# Substitutions in an antibody Fv modelled against the RecR Toprim domain

The starting design is an antibody Fv with no confidently predicted position on its target, the Toprim domain of recombination protein RecR from Ureaplasma parvum serovar 3. All structures and effects on binding are computed, not measured.

Target: TKLMIVTTNEDLERIESANIYNGLYHITNGEISLRKNVVIEHTNIKTIKERVLNGSFKEIIIATSYTHDGEVTADYIIRMLEDIKDLQIYRIGFGIP

Starting design: VH: QVQLQESGPGLVKPSETLSLTCTVSGFSIIGNSWHWVRQAPGKGLEWLGVIRNPGGTEYNTPFTSRLTISVDTSKNQFSLKLSSVTAADTAVYYCARAKTSYLDHWGQGTLVTVSS VL: EIVLTQSPDFQSVTPKEKVTITCRASQSIDSALHWYQQKPDQSPKLLIKHASRLLSGIPSRFSGSGSGTDFTLTINSLEAEDAATYYCQQSYGRLYTFGQGTKLEIK

Binder residues carry the prefix H: (heavy chain) or L: (light chain), target residues carry none, and numbering is sequential along each chain. Each mutant is made from and compared with the reference, the best design so far. A substitution is carried forward only where stated.

## The CDR3 loops and CDR-L2

L:Y92R replaces a CDR-L3 tyrosine whose partners cannot be assigned in the starting design. It is predicted to be deleterious. The mutant also lacks a reliable pose, so contacts offer no explanation.

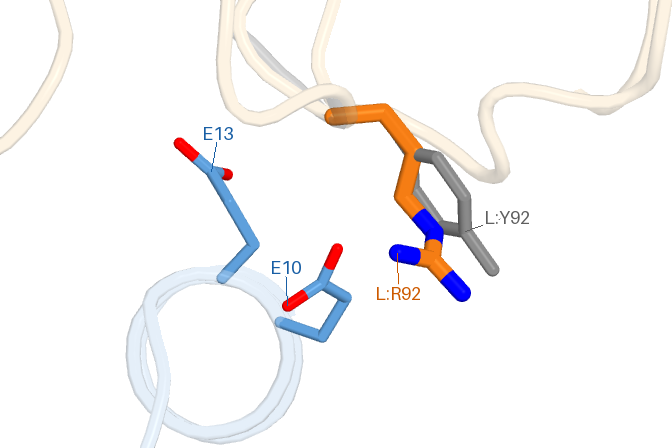
L:Y92R is shown with the old binder superposed on the new pose, the old side chain in gray, the new in orange, and target Glu10 and Glu13 in blue. Here and below, any dashes link polar atoms that lie close in one sampled model; some don't hold up in repeat predictions, and the text doesn't count them.

H:K99I exchanges a CDR-H3 lysine, likewise without assignable contacts, for a branched hydrophobic residue. The predicted effect is deleterious, and the placement of the Fv remains uncertain.

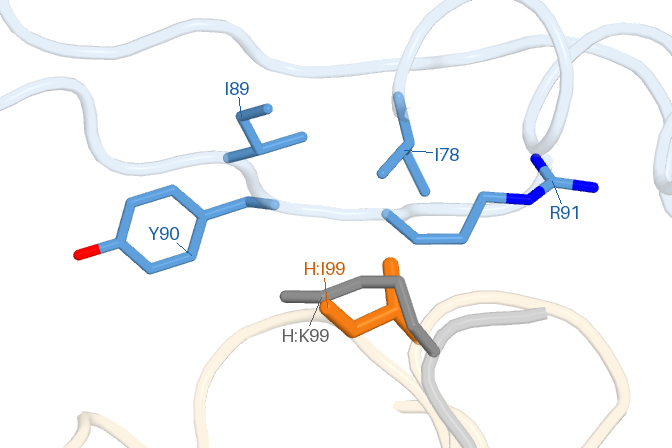
H:K99I is shown with target Ile78, Ile89, Tyr90 and Arg91.

H:T100I removes the hydroxyl of the neighbouring threonine, whose partners are unknown at this stage. This is predicted to be deleterious, with no dependable complex to suggest why.

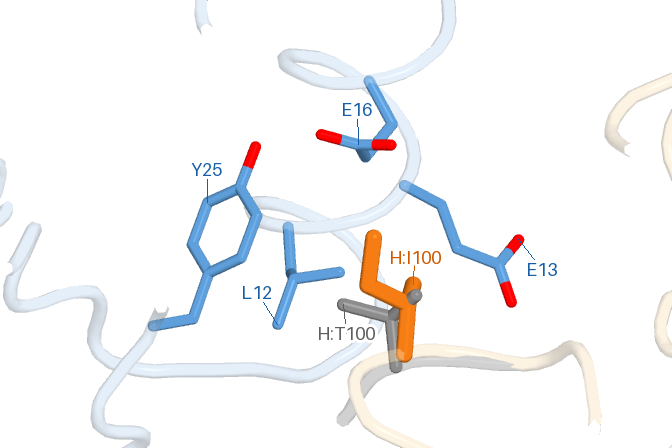
H:T100I is shown with target Leu12, Glu13, Glu16 and Tyr25, the old binder superposed on the new pose.

L:Y92I trades the unplaced CDR-L3 ring for an aliphatic side chain. Like arginine, isoleucine is predicted to be deleterious and leaves the pose unresolved.

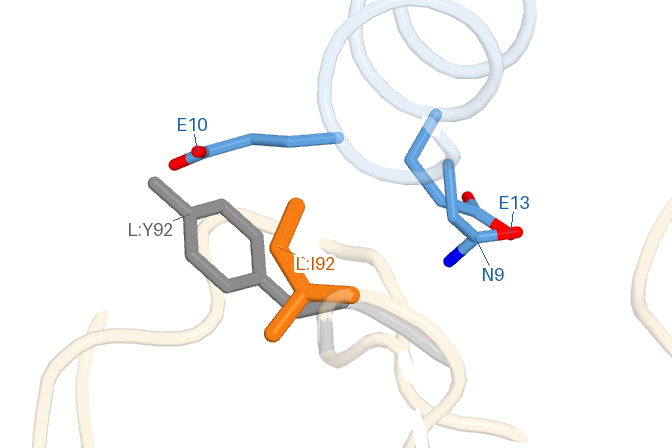
L:Y92I is shown with target Asn9, Glu10 and Glu13, the old binder superposed on the new pose.

L:R53K keeps the positive charge at a CDR-L2 position with no defined partner. The exchange is predicted to be deleterious, and the model is again too uncertain to interpret.

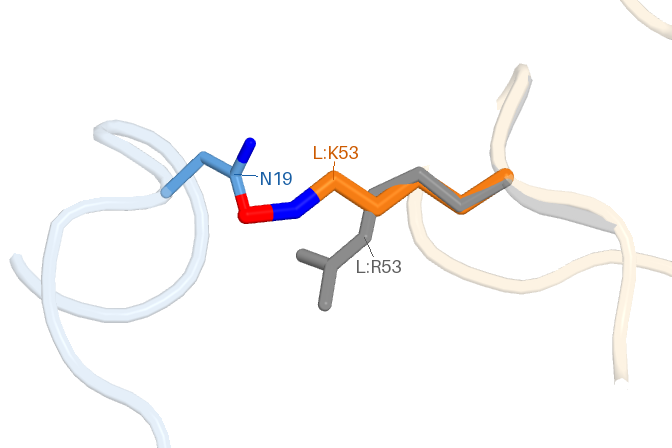
L:R53K is shown with target Asn19, the old binder superposed on the new pose.

## The light-chain framework, CDR-L1 and CDR-H2

L:K49R alters a framework lysine just before CDR-L2, also without defined contacts. It is predicted to be strongly beneficial, and the mutant becomes the reference. The Fv now adopts a confident pose, in which L:Arg49 forms a salt bridge with Asp75 and lies against Arg79 despite their like charges. The broad guanidinium group probably helps anchor the binder on this target helix.

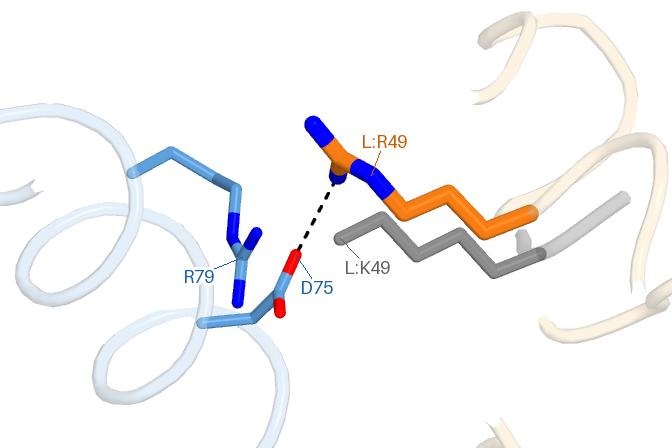
L:K49R is shown with target Asp75 and Arg79.

L:D30E lengthens a CDR-L1 aspartate that rests against Leu34 and His68, hydrogen-bonds to His68 and sits near the similarly charged Asp69. The substitution is predicted to be beneficial and is carried forward. L:Glu30 keeps the Leu34 contact and the hydrogen bond, but no longer packs against His68 or approaches Asp69. The extra methylene may let the carboxylate sit more comfortably.

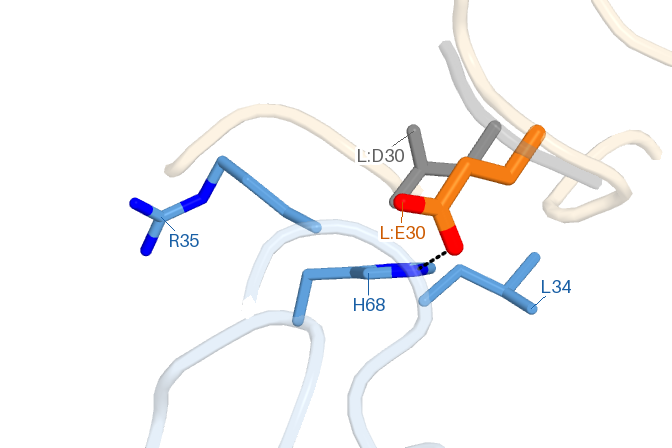
L:D30E is shown with target Leu34, Arg35 and His68.

H:P54L replaces a CDR-H2 proline that contacts Ile92 and makes a backbone hydrogen bond to Tyr66. Leucine is predicted to be beneficial and joins the reference. It touches both Ile92 and Phe94, while H:Arg52 gains a salt bridge with Glu71. Fuller coverage of this hydrophobic patch is a likely reason, perhaps aided by a less constrained loop.

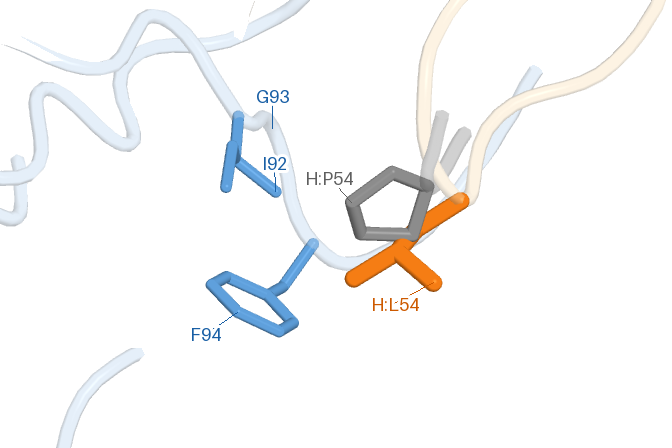
H:P54L is shown with target Ile92, Gly93 and Phe94.

H:G55P puts a ring on the adjacent glycine, which only grazes Tyr66. The prediction is deleterious. Proline packs against Tyr66, but H:Leu54 loses Phe94, suggesting that the stiffer backbone shifts the leucine away from part of its patch.

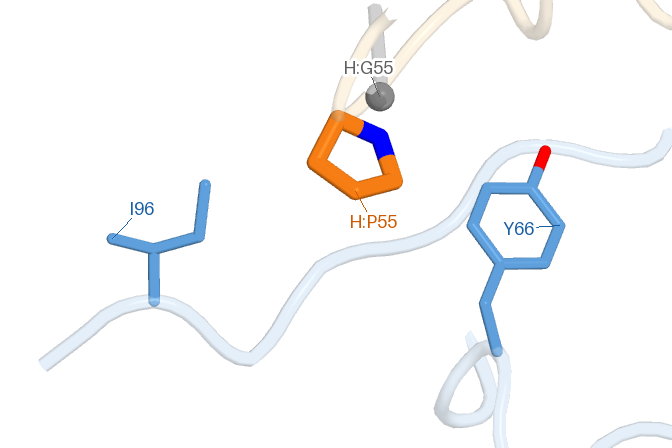
H:G55P is shown with target Tyr66 and Ile96.

## Around target Asp75 and His68

L:R49K restores lysine where arginine pairs with Asp75 and leans on Arg79. The reversion is predicted to be deleterious. Lysine makes no persistent target contact. L:His50 gains packing and L:Arg53 a salt bridge with Asp75, but H:Thr100 loses its hydrogen bond to that residue and H:Tyr102 its packing. Positive charge alone appears insufficient at this position.

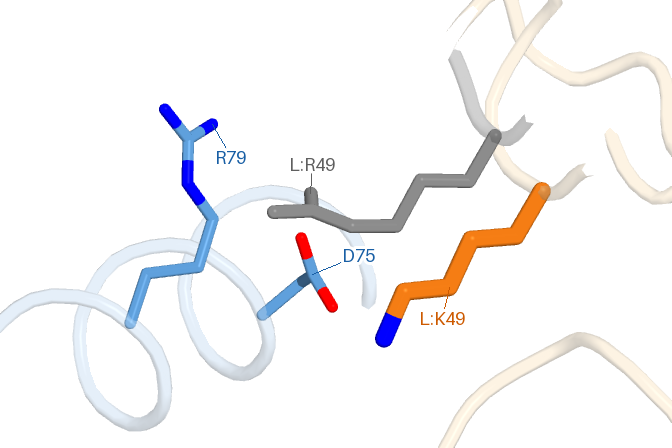
L:R49K is shown with target Asp75 and Arg79.

H:Y102D replaces a CDR-H3 tyrosine that lies against Asp75 and hydrogen-bonds to both Asp75 and Arg79. Aspartate is predicted to be deleterious. It has no stable partner, probably being too short and poorly suited to an acidic neighbour. L:Arg53 picks up Asp75 and Arg79, but H:Thr100 and L:His50 lose their hydrogen bonds to Asp75, and H:Lys99 leaves Arg91.

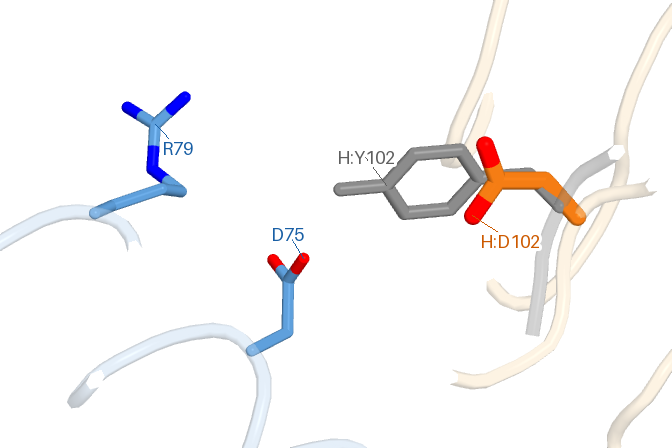
H:Y102D is shown with target Asp75 and Arg79.

L:E30D shortens the glutamate that touches Leu34 and hydrogen-bonds to His68. The return to aspartate is predicted to be deleterious. The hydrogen bond survives, but the Leu34 contact disappears, as does the bridge from H:Arg52 to Glu71. Both comparisons at this position favor the longer acid, plausibly for its reach, although no single contact explains both.

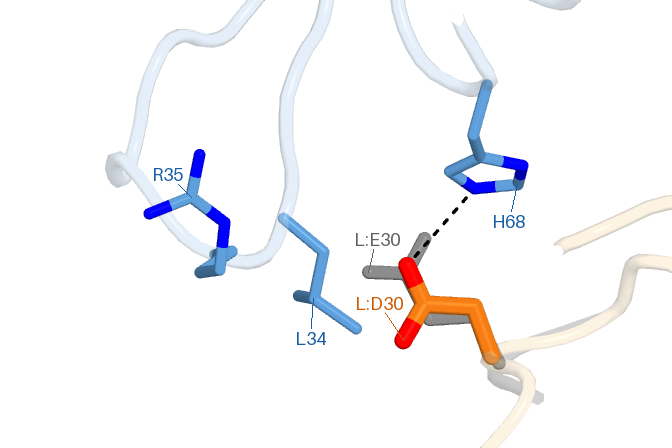
L:E30D is shown with target Leu34, Arg35 and His68.

## CDR-H3 and CDR-L3 against the target's helix and strand

H:K99L removes the amine of a lysine that packs against Ile78 and Arg91 and hydrogen-bonds to the Ile89 backbone. The predicted effect is strongly deleterious. Leucine keeps the packing and adds Tyr90, but its side chain cannot donate the hydrogen bond. H:Arg52 also loses its Glu71 bridge, while Asp75 loses the H:Thr100 hydrogen bond and H:Tyr102 packing. The lysine may therefore help hold the heavy chain in register.

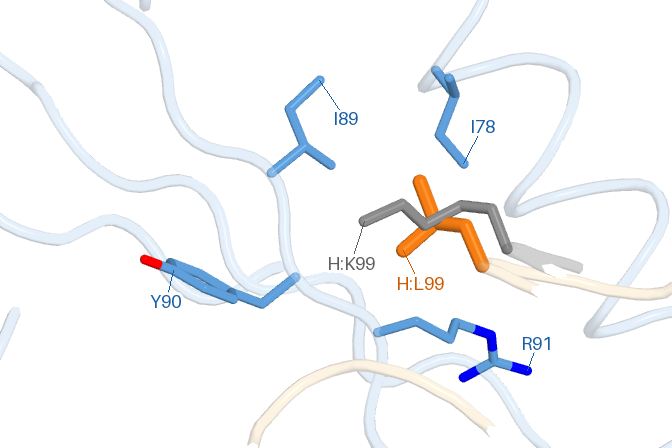
H:K99L is shown with target Ile78, Ile89, Tyr90 and Arg91.

H:T100R introduces a long, charged side chain where threonine sits against Ala74 and Asp75 and hydrogen-bonds to the latter. It is predicted to be strongly deleterious. The Fv can no longer be placed reliably. Although its charge complements Asp75, arginine is probably too bulky so close to the helix.

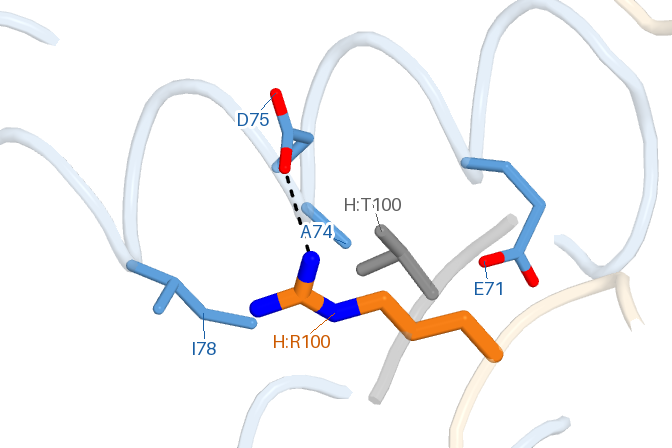
H:T100R is shown with target Glu71, Ala74, Asp75 and Ile78.

H:Y102F deletes only the hydroxyl of the tyrosine that bonds to Asp75 and Arg79. This is predicted to be deleterious. The ring merely brushes Asp75, and H:Thr100 loses its hydrogen bond there. Together with the aspartate mutant, this suggests that the position needs a polar group held at the full length of the ring.

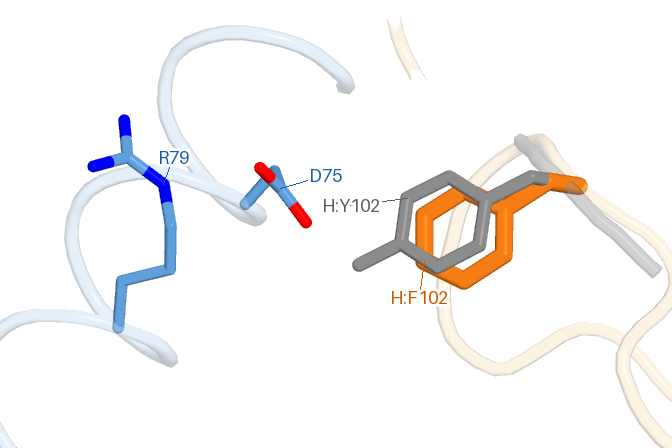
H:Y102F is shown with target Asp75 and Arg79.

L:Y92T places a small polar residue where the CDR-L3 tyrosine now rests on His68. Threonine is predicted to be strongly deleterious. No dependable pose remains, so the aromatic contact may be important for seating the light chain.

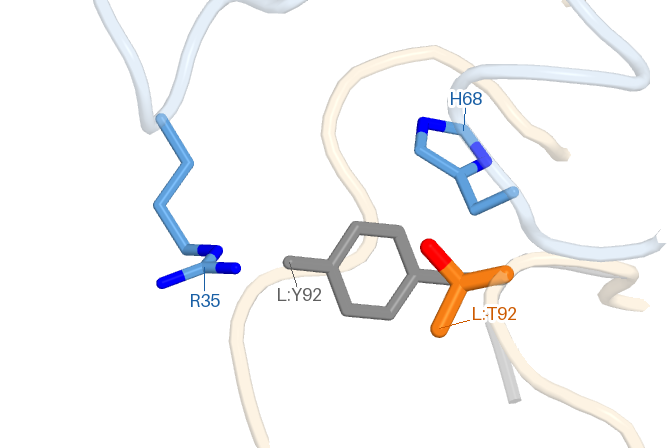
L:Y92T is shown with target Arg35 and His68, the mutant superposed on the earlier design's pose.

H:K99I is now made in a reference whose lysine contacts Ile78, Arg91 and the Ile89 backbone. Here it is predicted to be strongly deleterious. Isoleucine retains only Ile78, presumably because it offers neither the reach nor the amine of lysine.

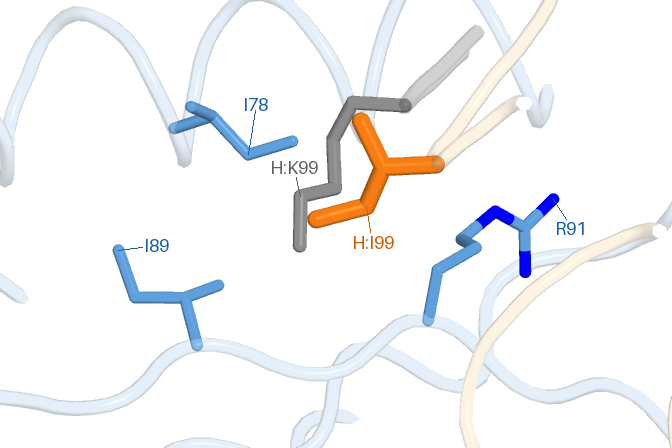
H:K99I is shown with target Ile78, Ile89 and Arg91.

H:K99F substitutes an aromatic ring for the same lysine, with the same three partners. The predicted outcome is deleterious, though less so than with leucine or isoleucine. Phenylalanine packs widely against Ile62, Ile78, Ile89, Tyr90 and Arg91, and H:Thr100 gains contact with Glu71. The added packing seems to compensate only partly for the lost hydrogen bond.

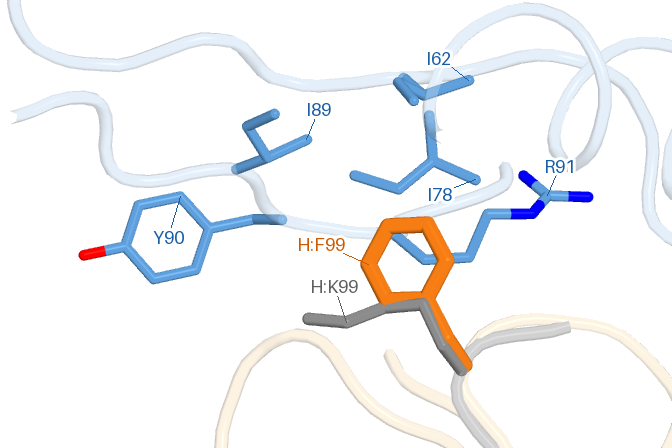
H:K99F is shown with target Ile62, Ile78, Ile89, Tyr90 and Arg91.

## The whole interface

The best design combines L:K49R, L:D30E and H:P54L. It has a confidently modelled interface and is predicted to be far better than the start.

Final design: VH: QVQLQESGPGLVKPSETLSLTCTVSGFSIIGNSWHWVRQAPGKGLEWLGVIRNLGGTEYNTPFTSRLTISVDTSKNQFSLKLSSVTAADTAVYYCARAKTSYLDHWGQGTLVTVSS VL: EIVLTQSPDFQSVTPKEKVTITCRASQSIESALHWYQQKPDQSPKLLIRHASRLLSGIPSRFSGSGSGTDFTLTINSLEAEDAATYYCQQSYGRLYTFGQGTKLEIK

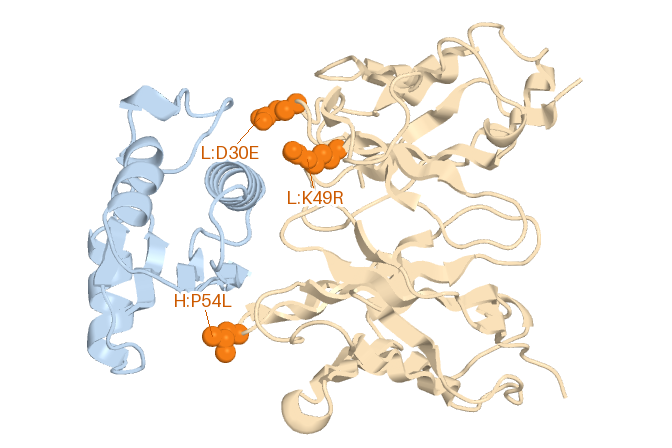
The final complex is shown with the target in pale blue, the binder in pale orange and the side chains that differ from the start as orange spheres.

The predictions favor a binder that surrounds target Asp75 with polar partners: L:Arg49 for a salt bridge, and the compact H:Thr100, H:Tyr102 and L:His50 for hydrogen bonds, with the tyrosine also reaching Arg79. Along the target strand, they favor H:Lys99, which combines packing with a hydrogen bond to the Ile89 backbone, while H:Gly31 pairs backbone to backbone with Arg91.

On one flank, the hydrophobic H:Leu54 covers Ile92 and Phe94, with H:Asn53 contacting Tyr66 and Ile92 and H:Arg52 bridging to Glu71. On the other, the models prefer the aromatic L:Tyr92 and the longer acid L:Glu30 beside His68.

The predictions argue against hydrophobic replacements for H:Lys99, arginine in place of H:Thr100, proline in place of H:Gly55, and the loss of either H:Tyr102 or L:Tyr92. Matching the charge is not enough at L:Arg49 or L:Glu30, where the predictions also favor a particular length and shape.